Client: The target is a DNA-binding transcriptional regulator of the ArsR family, from bacteria; the sequence may be one domain of it.
Target sequence: MAQYSAQLDGVFVALADPTRRAVVRRLGRGPASVGDLAREFPITLPSFMKHVRTLEANGLIRTIKSGRVRTCVLNRERLALVDDWLAEQHRIWEERTDRLERFVTDPDEENPR
Starting antibody, heavy and light variable domains: VH: EVQLVESGGGLIQPGGSLRLSCAASGLYIKYRSMSWVRQAPGKGLEWVSVIYSNGNTEYADSVKGRFTISRDNSKNTLYLQMNSLRAEDTAVYYCARKYASLSSWGQGTLVTVSS VL: DIQMTQSPSSLSASVGDRVTITCQASQDISYRLNWYQQKPGKAPKLLIYDTFYLYTGVPSRFSGSGSGTDFTFTISSLQPEDIATYYCQQNLNYPLTFGQGTRLEIK

A model of the two together, with the target as the first chain:
């Protein structure tokens, strides 16, 4: 059974937008300034900043100010929550598929091969 | 809750071989990068090896060609095959989950290589 | 290989003190710097990843800062249970490398 957490819910909410997914993908290659990120997207700066605030509020990024530059840094371990959740689903699917395949071909088999 | 339990350590002579095991629970290692880290008595931490989720591996130069990291997904168990052991391989060996960090660690297993 | 140098090698402080440990990388590692705590006879425990993110369950008195080559780990108010050796570790390139450790004691 999948275990819910507020942090996992937040990750799904934050990633349910194509712009926010693109920002996360870009930050996967390394940190970038808010200004540089904003220039990569064909939306207004206020609209872009709403995405940055949503990502930060859900713990996917942190912004660090140094002088006049504000740098976004990805919270990579927060993404592990989704990765862990998906890995558990794949494990469940593989176990059920293996069990069904063995049942169909040798339904009375009690020992693993 | 993730638990990692190492086993297979012991006393071995130089040139010998050992296989370490790391049994995992609360974590499905098939879809994870997993790592070995060692610590010689009274010394700091030294990374040894990683196996990626896709099966690719990396090794520290000091063990390359002698050690092999592997896993058995059906047993959810990580392995470290250590061949041609040397005195400088004496350490506590930890397995750990690898992502952006080494976030979950086992309690370690001691390998002593001595004549 | 990226070498990591910690300062100081050992440190004594009183309960309630602000404690600072520094870590220097031999080349730019961006924010890819982690901090671990190790108590005698125990496995290392992750405290901080990617410079300033607190790992789950880590008390807020722990913090980290820095970028590039120079990094700082801080305990805002030292507690008796914080006696340990602390390691920094770069996670930019393999081989992963650790600092030599900083042993923290209560005086």
């Amino acid at each position: 059974m999948a275990q819910y957490s507020a942090q996992l819910d937040g990750v799904f909410v934050a990633l349910a937008d194509p712009t926010r997914r693109a920002v996360v993908r870009r930050l996967g290659r390394g940190p970038a300034s808010v200004g540089d990120l904003a220039r990569e997207f064909p939306i207004t700066l206020p609209s872009f900043m709403k995405h940055v605030r949503t990502l930060e509020a859900n713990g996917l990024i942190r912004t660090i100010k140094s002088g006049r530059v504000r740098t976004c840094v990805l919270n990579r371990e927060r993404l592990a929550l989704v990765d862990d959740w998906l890995a558990e689903q794949h494990r469940i699917w593989e176990e059920r598929t293996d069990r069904l395949e063995r049942f169909v071909t040798d339904p009375d088999e009690e020992n693993p091969r | 809750e993730v638990q990692l339990v190492e086993s297979g350590g012991g006393l071995i002579q130089p040139g010998g071989s050992l296989r370490l095991s790391c049994a995992a629970s609360g974590l499905y290692i098939k879809y994870r990068s997993m790592s070995w880290v060692r610590q010689a008595p009274g010394k700091g931490l030294e990374w040894v090896s990683v196996i990626y989720s896709n099966g690719n591996t990396e090794y520290a130069d000091s063990v390359k060609g002698r050690f092999t990291i592997s896993r058995d997904n059906s047993k959810n168990t990580l392995y470290l095959q250590m061949n041609s052991l040397r005195a400088e391989d004496t350490a506590v060996y930890y397995c750990a989950r690898k992502y952006a960090s080494l976030s979950s660690w086992g309690q370690g297993t001691l390998v002593t290589v001595s004549s | 290989d990226i070498q990591m140098t910690q300062s100081p090698s050992s440190l004594s402080a009183s309960v309630g003190d602000r404690v600072t440990i520094t870590c220097q990388a031999s080349q730019d590692i961006s924010y890819r710097l982690n901090w671990y705590q190790q108590k005698p006879g125990k496995a290392p425990k992750l405290l901080i990843y990617d410079t300033f993110y607190l790992y789950t369950g880590v008390p807020s008195r722990f913090s980290g800062s820095g970028s590039g080559t120079d990094f700082t780990f801080t305990i805002s108010s030292l507690q008796p249970e914080d006696i340990a050796t602390y390691y920094c570790q770069q996670n930019l390139n393999y081989p992963l490398t650790f600092g030599q450790g900083t042993r923290l004691e209560i005086k």
Residues are numbered sequentially along each chain.

Consultant: Everything said here about structure or binding, contacts and outcomes alike, is computed by a model; none of it has been measured.

Client: Take light Tyr53His, in CDR-L2. The tyrosine side chain hydrogen-bonds to the backbone of target Arg62 and Val73 and packs against target Arg62, Leu74 and Asn75. What is the binding consequence?

Consultant: Much reduced binding, by prediction. The model no longer settles on a placement it trusts, so no new contacts can be read. Histidine is smaller and more polar than tyrosine, which may suit this partly nonpolar surface poorly. The starting design stays the best design so far.

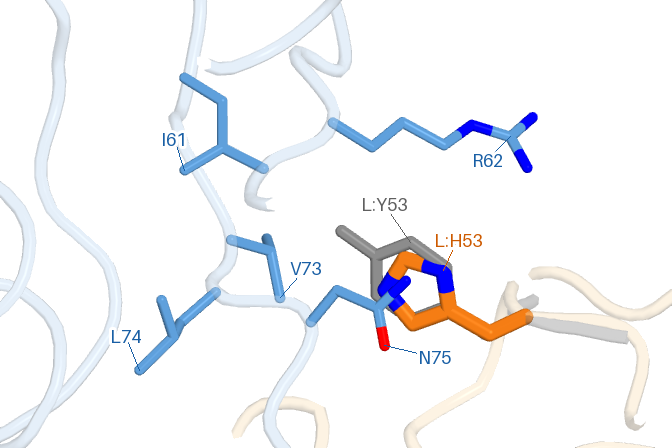
Light Tyr53His laid onto the earlier design's pose, with the old side chain gray, the new one orange and target residues Ile61, Arg62, Val73, Leu74 and Asn75 blue. The close-ups each come from a single predicted structure, whose polar contacts are dashed; the discussion ignores those that don't recur across predictions.

Client: Next, heavy Ala100Leu, in CDR-H3. The alanine packs on target Arg76 and Glu77, and its backbone hydrogen-bonds to Glu77. Does this mutant weaken or strengthen the association?

Consultant: It is predicted to weaken it, so the substitution is dropped. Leucine still packs on target Arg76 and Glu77, but the backbone hydrogen bond is gone. Heavy Tyr99 gains a hydrogen bond to target Asp83 while losing its packing on Arg76, and heavy Arg32 no longer packs on target Asp84. The likely problem is size: leucine is bulkier than alanine.

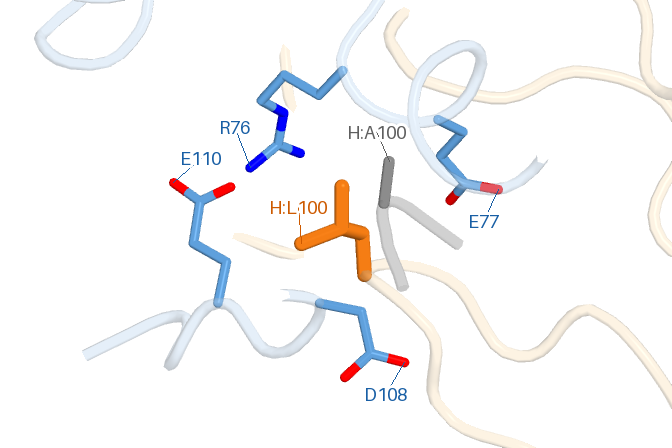
Heavy Ala100Leu beside target residues Arg76, Glu77, Asp108 and Glu110.

Client: At the same alanine, with the same contacts to target Arg76 and Glu77, does heavy Ala100Lys hurt or help?

Consultant: It hurts, and the predicted loss is large. No reliable placement comes out of the model, so the new contacts are unknown. Lysine is long as well as charged, and probably fits badly where a small side chain sat, with the like charge of target Arg76 close by. The best design so far is unchanged.

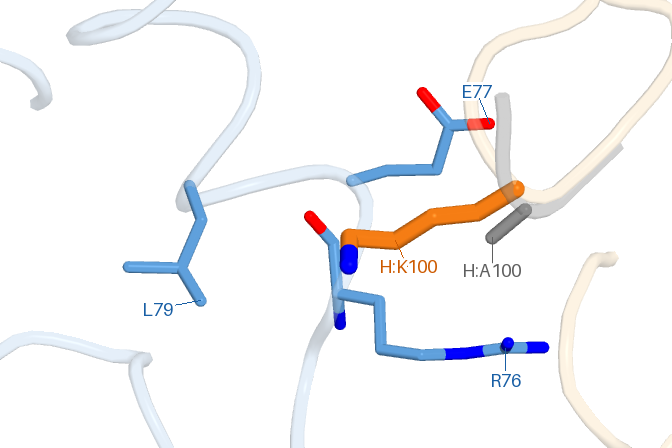
Heavy Ala100Lys laid onto the earlier design's pose, near target residues Arg76, Glu77 and Leu79.

Client: Now heavy Arg32Asn, in CDR-H1. The arginine forms salt bridges with target Asp83 and Asp84 and packs on both. How would losing its charge change the interaction?

Consultant: It likely wouldn't change it, according to the prediction. Asparagine makes only marginal contact with target Asp84, and the salt bridges disappear. Heavy Tyr99 picks up a hydrogen bond to target Asp83, which may offset part of that loss. With no gain to keep, arginine stays.

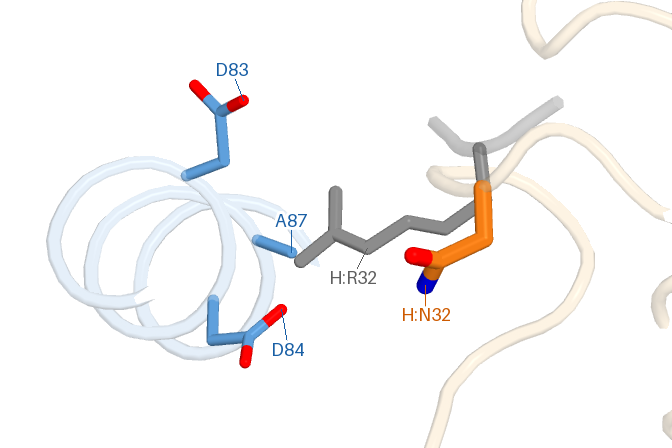
Heavy Arg32Asn near target residues Asp83, Asp84 and Ala87.

Client: Then a double mutant: heavy Arg32Asn again, together with heavy Arg97Trp in CDR-H3. Arg32 has the contacts just described, and Arg97 forms a salt bridge with target Asp84. What follows for binding?

Consultant: Reduced binding is predicted, and neither substitution is kept. Asn32 has no steady contact with the target, and Trp97 only grazes Asp84. Heavy Lys30 loses its salt bridge with target Glu94, and heavy Tyr31 its packing on target Ala87 and His90. Heavy Tyr99 does gain hydrogen bonds to target Asp83 and the backbone of Leu79. Since Arg32Asn alone is predicted to be about neutral, suspicion falls on Arg97Trp, which gives up a positive charge facing an acid. An effect of the pair together can't be excluded.

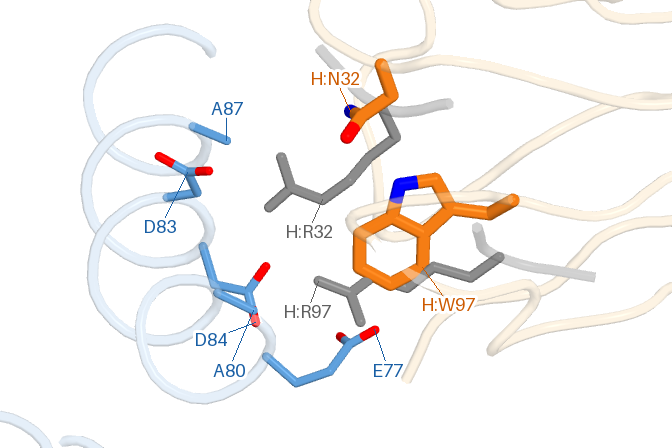
Heavy Arg32Asn and Arg97Trp near target residues Glu77, Ala80, Asp83, Asp84 and Ala87.

Client: Over to the light chain: Tyr49Ser, in the framework. The tyrosine hydrogen-bonds to target Asn75 and packs on target Asn75 and Glu77. Does the serine mutant weaken or strengthen the association?

Consultant: The prediction is that it strengthens it, so Ser49 is carried forward in the new best design so far. Serine packs on target Glu77 only; the contacts with Asn75 are lost. Fewer contacts don't explain a gain. Perhaps the large tyrosine was crowded here, but that is a guess.

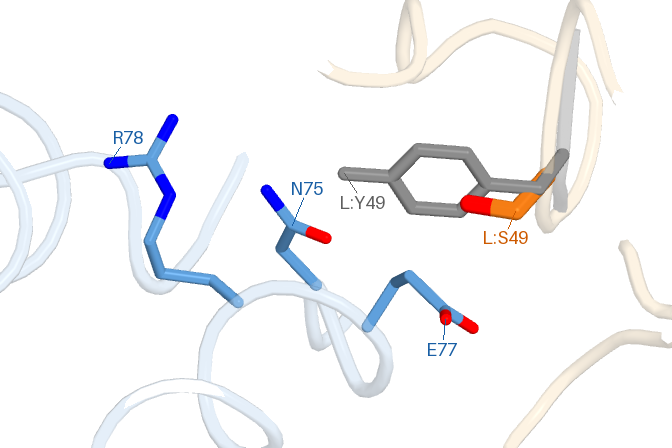
Light Tyr49Ser near target residues Asn75, Glu77 and Arg78.

Client: On that design, consider heavy Ser103Ile, in CDR-H3. The serine has only a marginal contact with target Glu77. Does isoleucine hurt or help?

Consultant: Neither, as far as the model can tell, and the serine stays. Isoleucine also just brushes target Glu77. Elsewhere, heavy Ala100 loses its packing on Glu77 and its backbone hydrogen bond there, and heavy Tyr28 loses a hydrogen bond to target Glu94. Heavy Tyr99 gains one to the backbone of target Ala80. Those shifts look unfavorable on balance, so the contacts don't really account for the level result.

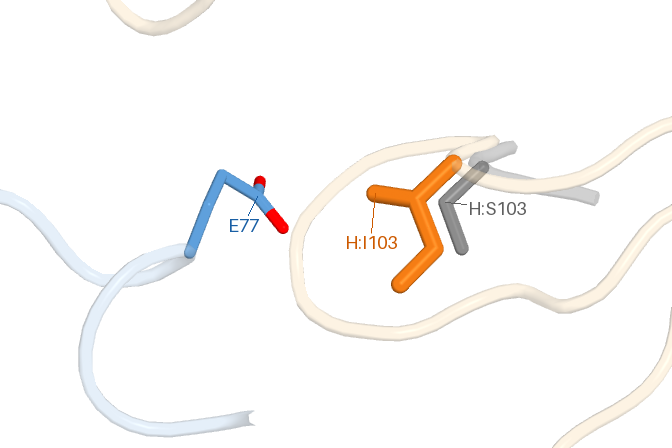
Heavy Ser103Ile near target residue Glu77.

Client: What about light Tyr31His, in CDR-L1? The tyrosine packs on target Pro31, Ile64 and Val73. How would histidine change the interaction?

Consultant: It would weaken it, the model predicts, and the substitution goes no further. Histidine packs on target Val73 alone. Light Arg32 gains a hydrogen bond to the backbone of target Gly28, while heavy Tyr28 loses its bond to target Glu94. A smaller, more polar ring probably covers this nonpolar patch less well.

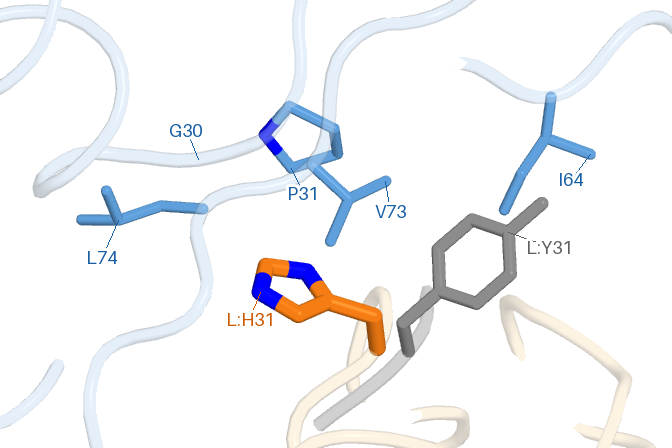
Light Tyr31His near target residues Gly30, Pro31, Ile64, Val73 and Leu74.

Client: Back to light position 53, still tyrosine, with its side-chain hydrogen bonds to the backbone of target Arg62 and Val73 and its packing on Arg62, Leu74 and Asn75. What does Tyr53Lys do to binding?

Consultant: Greatly reduced binding is the prediction. Again the model finds no dependable placement, so the contacts can't be described. Lysine replaces an aromatic ring with a flexible, positively charged chain, and target Arg62 nearby carries the same charge. Tyr53 remains.

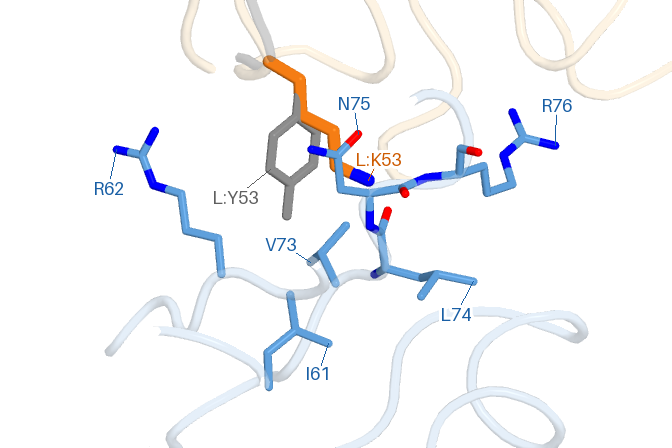
Light Tyr53Lys laid onto the earlier design's pose, near target residues Ile61, Arg62, Val73, Leu74, Asn75 and Arg76.

Client: Another double mutant: heavy Arg32Lys with light Phe52Leu, in CDR-L2. Arg32 forms salt bridges with target Asp83 and Asp84 and packs on Asp84. Phe52 packs on target Arg62, Ile64 and Val73. Does the pair weaken or strengthen the association?

Consultant: It strengthens it, by prediction, and both substitutions join Ser49 in the new best design so far. Lys32 keeps the salt bridges with Asp83 and Asp84. Leu52 packs on target Ile64 and Val73, and its backbone hydrogen-bonds to Arg62. Each replacement preserves the character of the original, positive in one case and nonpolar in the other. The gain can't be assigned to either one.

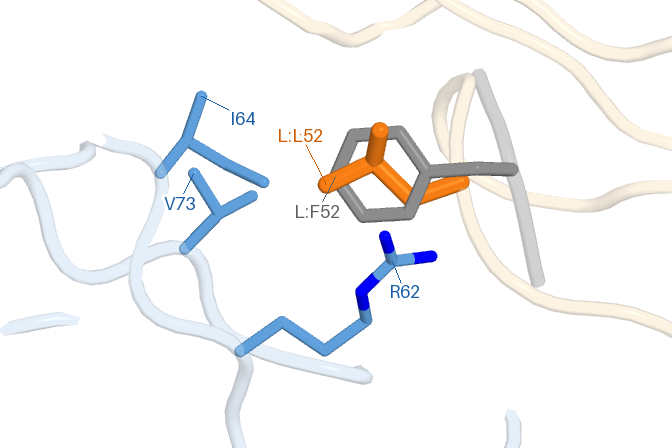
Light Phe52Leu near target residues Arg62, Ile64 and Val73.

Client: On this design, light Tyr31 packs on target Pro31 and Val73. Does Tyr31Val hurt or help?

Consultant: It is predicted to hurt, so Tyr31 stays. Valine packs on target Pro31 only. Light Arg32 gains a hydrogen bond to the backbone of target Gly28, but light Tyr53 loses packing on target Ile61, light Tyr55 loses packing on Glu77, and light Thr56 loses a hydrogen bond to Gln7. Valine is nonpolar but much smaller than tyrosine, so it probably can't cover the same surface.

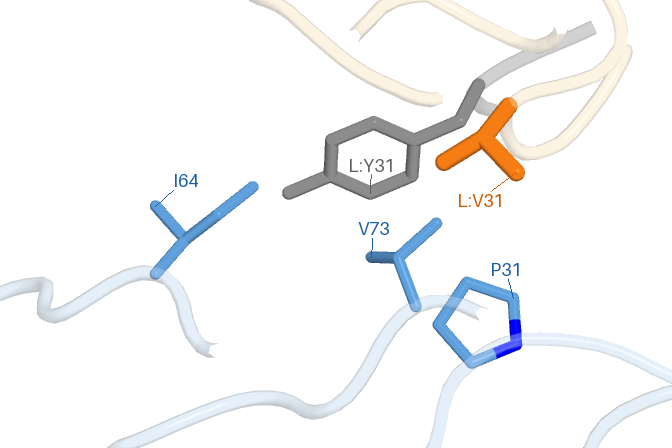
Light Tyr31Val near target residues Pro31, Ile64 and Val73.

Client: Light Ser49 now packs on target Glu77. How would Ser49Thr change the interaction?

Consultant: It likely wouldn't, on the model's prediction. Threonine packs on the same target residue. The two side chains are alike, both small and carrying a hydroxyl, which fits the level result. Serine is retained.

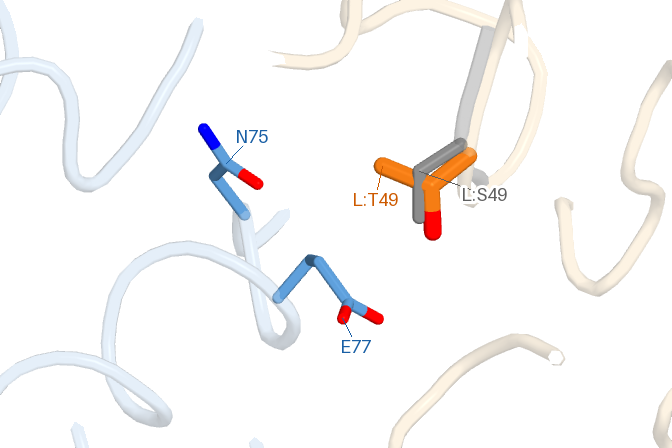
Light Ser49Thr near target residues Asn75 and Glu77.

Client: Now heavy Tyr31Leu, in CDR-H1, combined with light Leu52Asp. Tyr31 packs on target Ala87 and His90 and hydrogen-bonds to Glu94. Leu52 packs on target Ile64 and Val73, with its backbone bonded to Arg62. What is the consequence?

Consultant: Binding is predicted to be sharply reduced, and both substitutions are rejected. The model gives no trustworthy placement, so there are no new contacts to report. A charged aspartate is a doubtful match for target Ile64 and Val73, but the leucine may contribute too; the pair can't be separated.

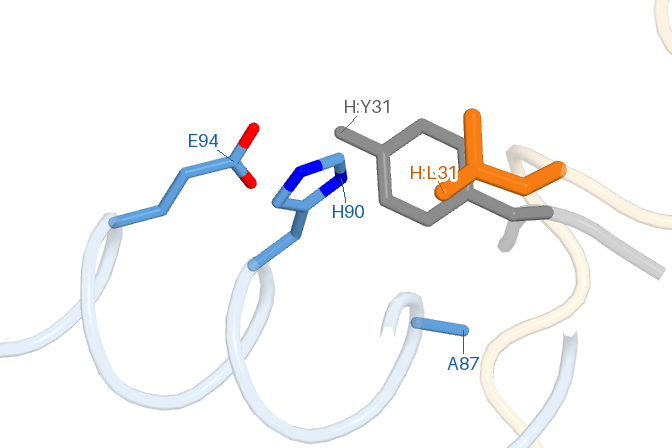
Heavy Tyr31Leu near target residues Ala87, His90 and Glu94.

Client: And heavy Ala100His with light Tyr53Glu? Ala100 packs on target Arg76 and Glu77, with its backbone bonded to Glu77. Tyr53 packs on target Ile61, Arg62, Val73, Leu74 and Asn75, and its side chain bonds to the backbone of Arg62 and Val73. Is the association weaker or stronger?

Consultant: Far weaker, the model predicts, so neither is adopted. His100 packs on target Arg76 only. Glu53 gains a salt bridge with Arg76 and a hydrogen bond to its backbone, but packs only on Leu74 and Asn75. Heavy Tyr99 loses packing on target Glu77, and heavy Ser101 its hydrogen bonds there. The new salt bridge evidently doesn't make up for the rest, though the damage can't be divided between the two substitutions.

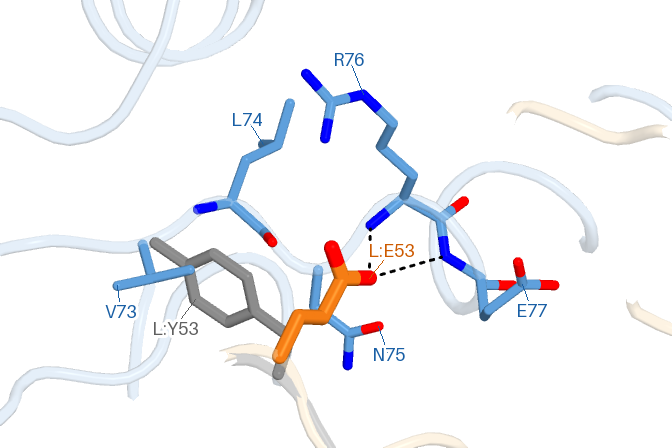
Light Tyr53Glu, with the old binder laid onto the new pose, near target residues Val73, Leu74, Asn75, Arg76 and Glu77.

Client: Light Leu52 on its own, then, with its packing on target Ile64 and Val73 and its backbone bond to Arg62. Does Leu52Trp hurt or help?

Consultant: It hurts, according to the prediction, and leucine stays. Tryptophan packs on target Arg62, Ile64 and Val73, yet the backbone hydrogen bond to Arg62 is lost. The much larger side chain may be more than this spot accommodates.

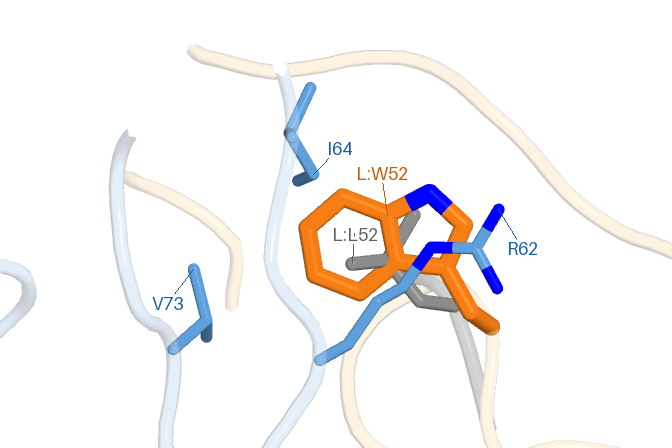
Light Leu52Trp near target residues Arg62, Ile64 and Val73.

Client: Light Tyr53Phe removes only the hydroxyl. The tyrosine has the packing and backbone hydrogen bonds described for the glutamate mutant. How would this change the interaction?

Consultant: It would strengthen it, the model predicts, and Phe53 is carried forward. The hydrogen bonds to the backbone of target Arg62 and Val73 go, but packing on Ile61, Arg62, Val73, Leu74 and Asn75 all remains. The nonpolar ring seems to matter more here than the hydroxyl.

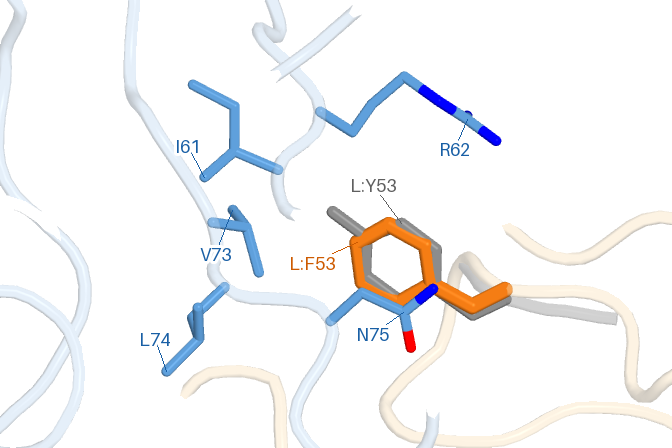
Light Tyr53Phe near target residues Ile61, Arg62, Val73, Leu74 and Asn75.

Client: So which design finishes best?

Consultant: This last one, with heavy Lys32 and light Ser49, Leu52 and Phe53. It is predicted to bind far better than the starting antibody.
Final design: VH: EVQLVESGGGLIQPGGSLRLSCAASGLYIKYKSMSWVRQAPGKGLEWVSVIYSNGNTEYADSVKGRFTISRDNSKNTLYLQMNSLRAEDTAVYYCARKYASLSSWGQGTLVTVSS VL: DIQMTQSPSSLSASVGDRVTITCQASQDISYRLNWYQQKPGKAPKLLISDTLFLYTGVPSRFSGSGSGTDFTFTISSLQPEDIATYYCQQNLNYPLTFGQGTRLEIK

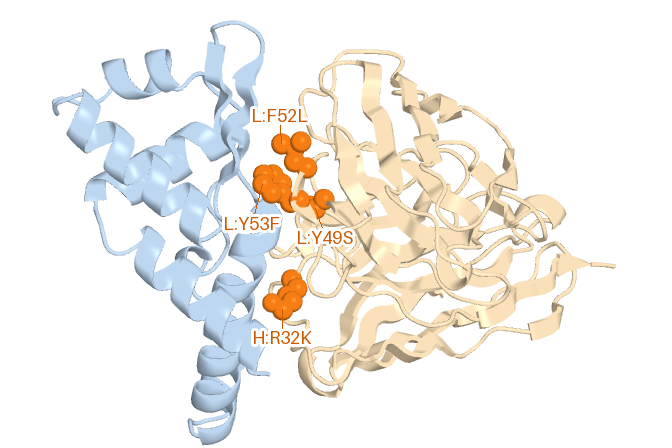
The whole final complex, target pale blue and binder pale orange, with the side chains that differ from the start as orange spheres.

Client: What does this target want from a binder?

Consultant: The predictions favor a light chain that lays nonpolar and aromatic side chains over the target's strands. Position 53 wants an aromatic ring, best as phenylalanine; histidine and lysine fail there, and glutamate fails in company with heavy Ala100His. Position 31 wants tyrosine's broad ring, since histidine and valine both lose packing. Position 52 suits leucine: tryptophan is worse, and aspartate fails alongside heavy Tyr31Leu. Position 49 does well with small serine or threonine.

On the heavy chain, position 100 should stay small, as leucine and lysine both lose. Positive charges at 32 and 97 face target Asp83 and Asp84. Lysine at 32 belongs to the best design, though asparagine there costs little by itself; the case for Arg97 rests on one double mutant. Heavy Lys30 and Ser101 and light Asp50 also make polar contacts, with target Glu94, Glu77 and Arg76 respectively, but they were never varied, so their importance is untested.

Above all, avoid putting charge at light 53 or bulk at heavy 100, and don't judge a substitution by its hydrogen bonds alone: two of the predicted gains came with hydrogen bonds lost.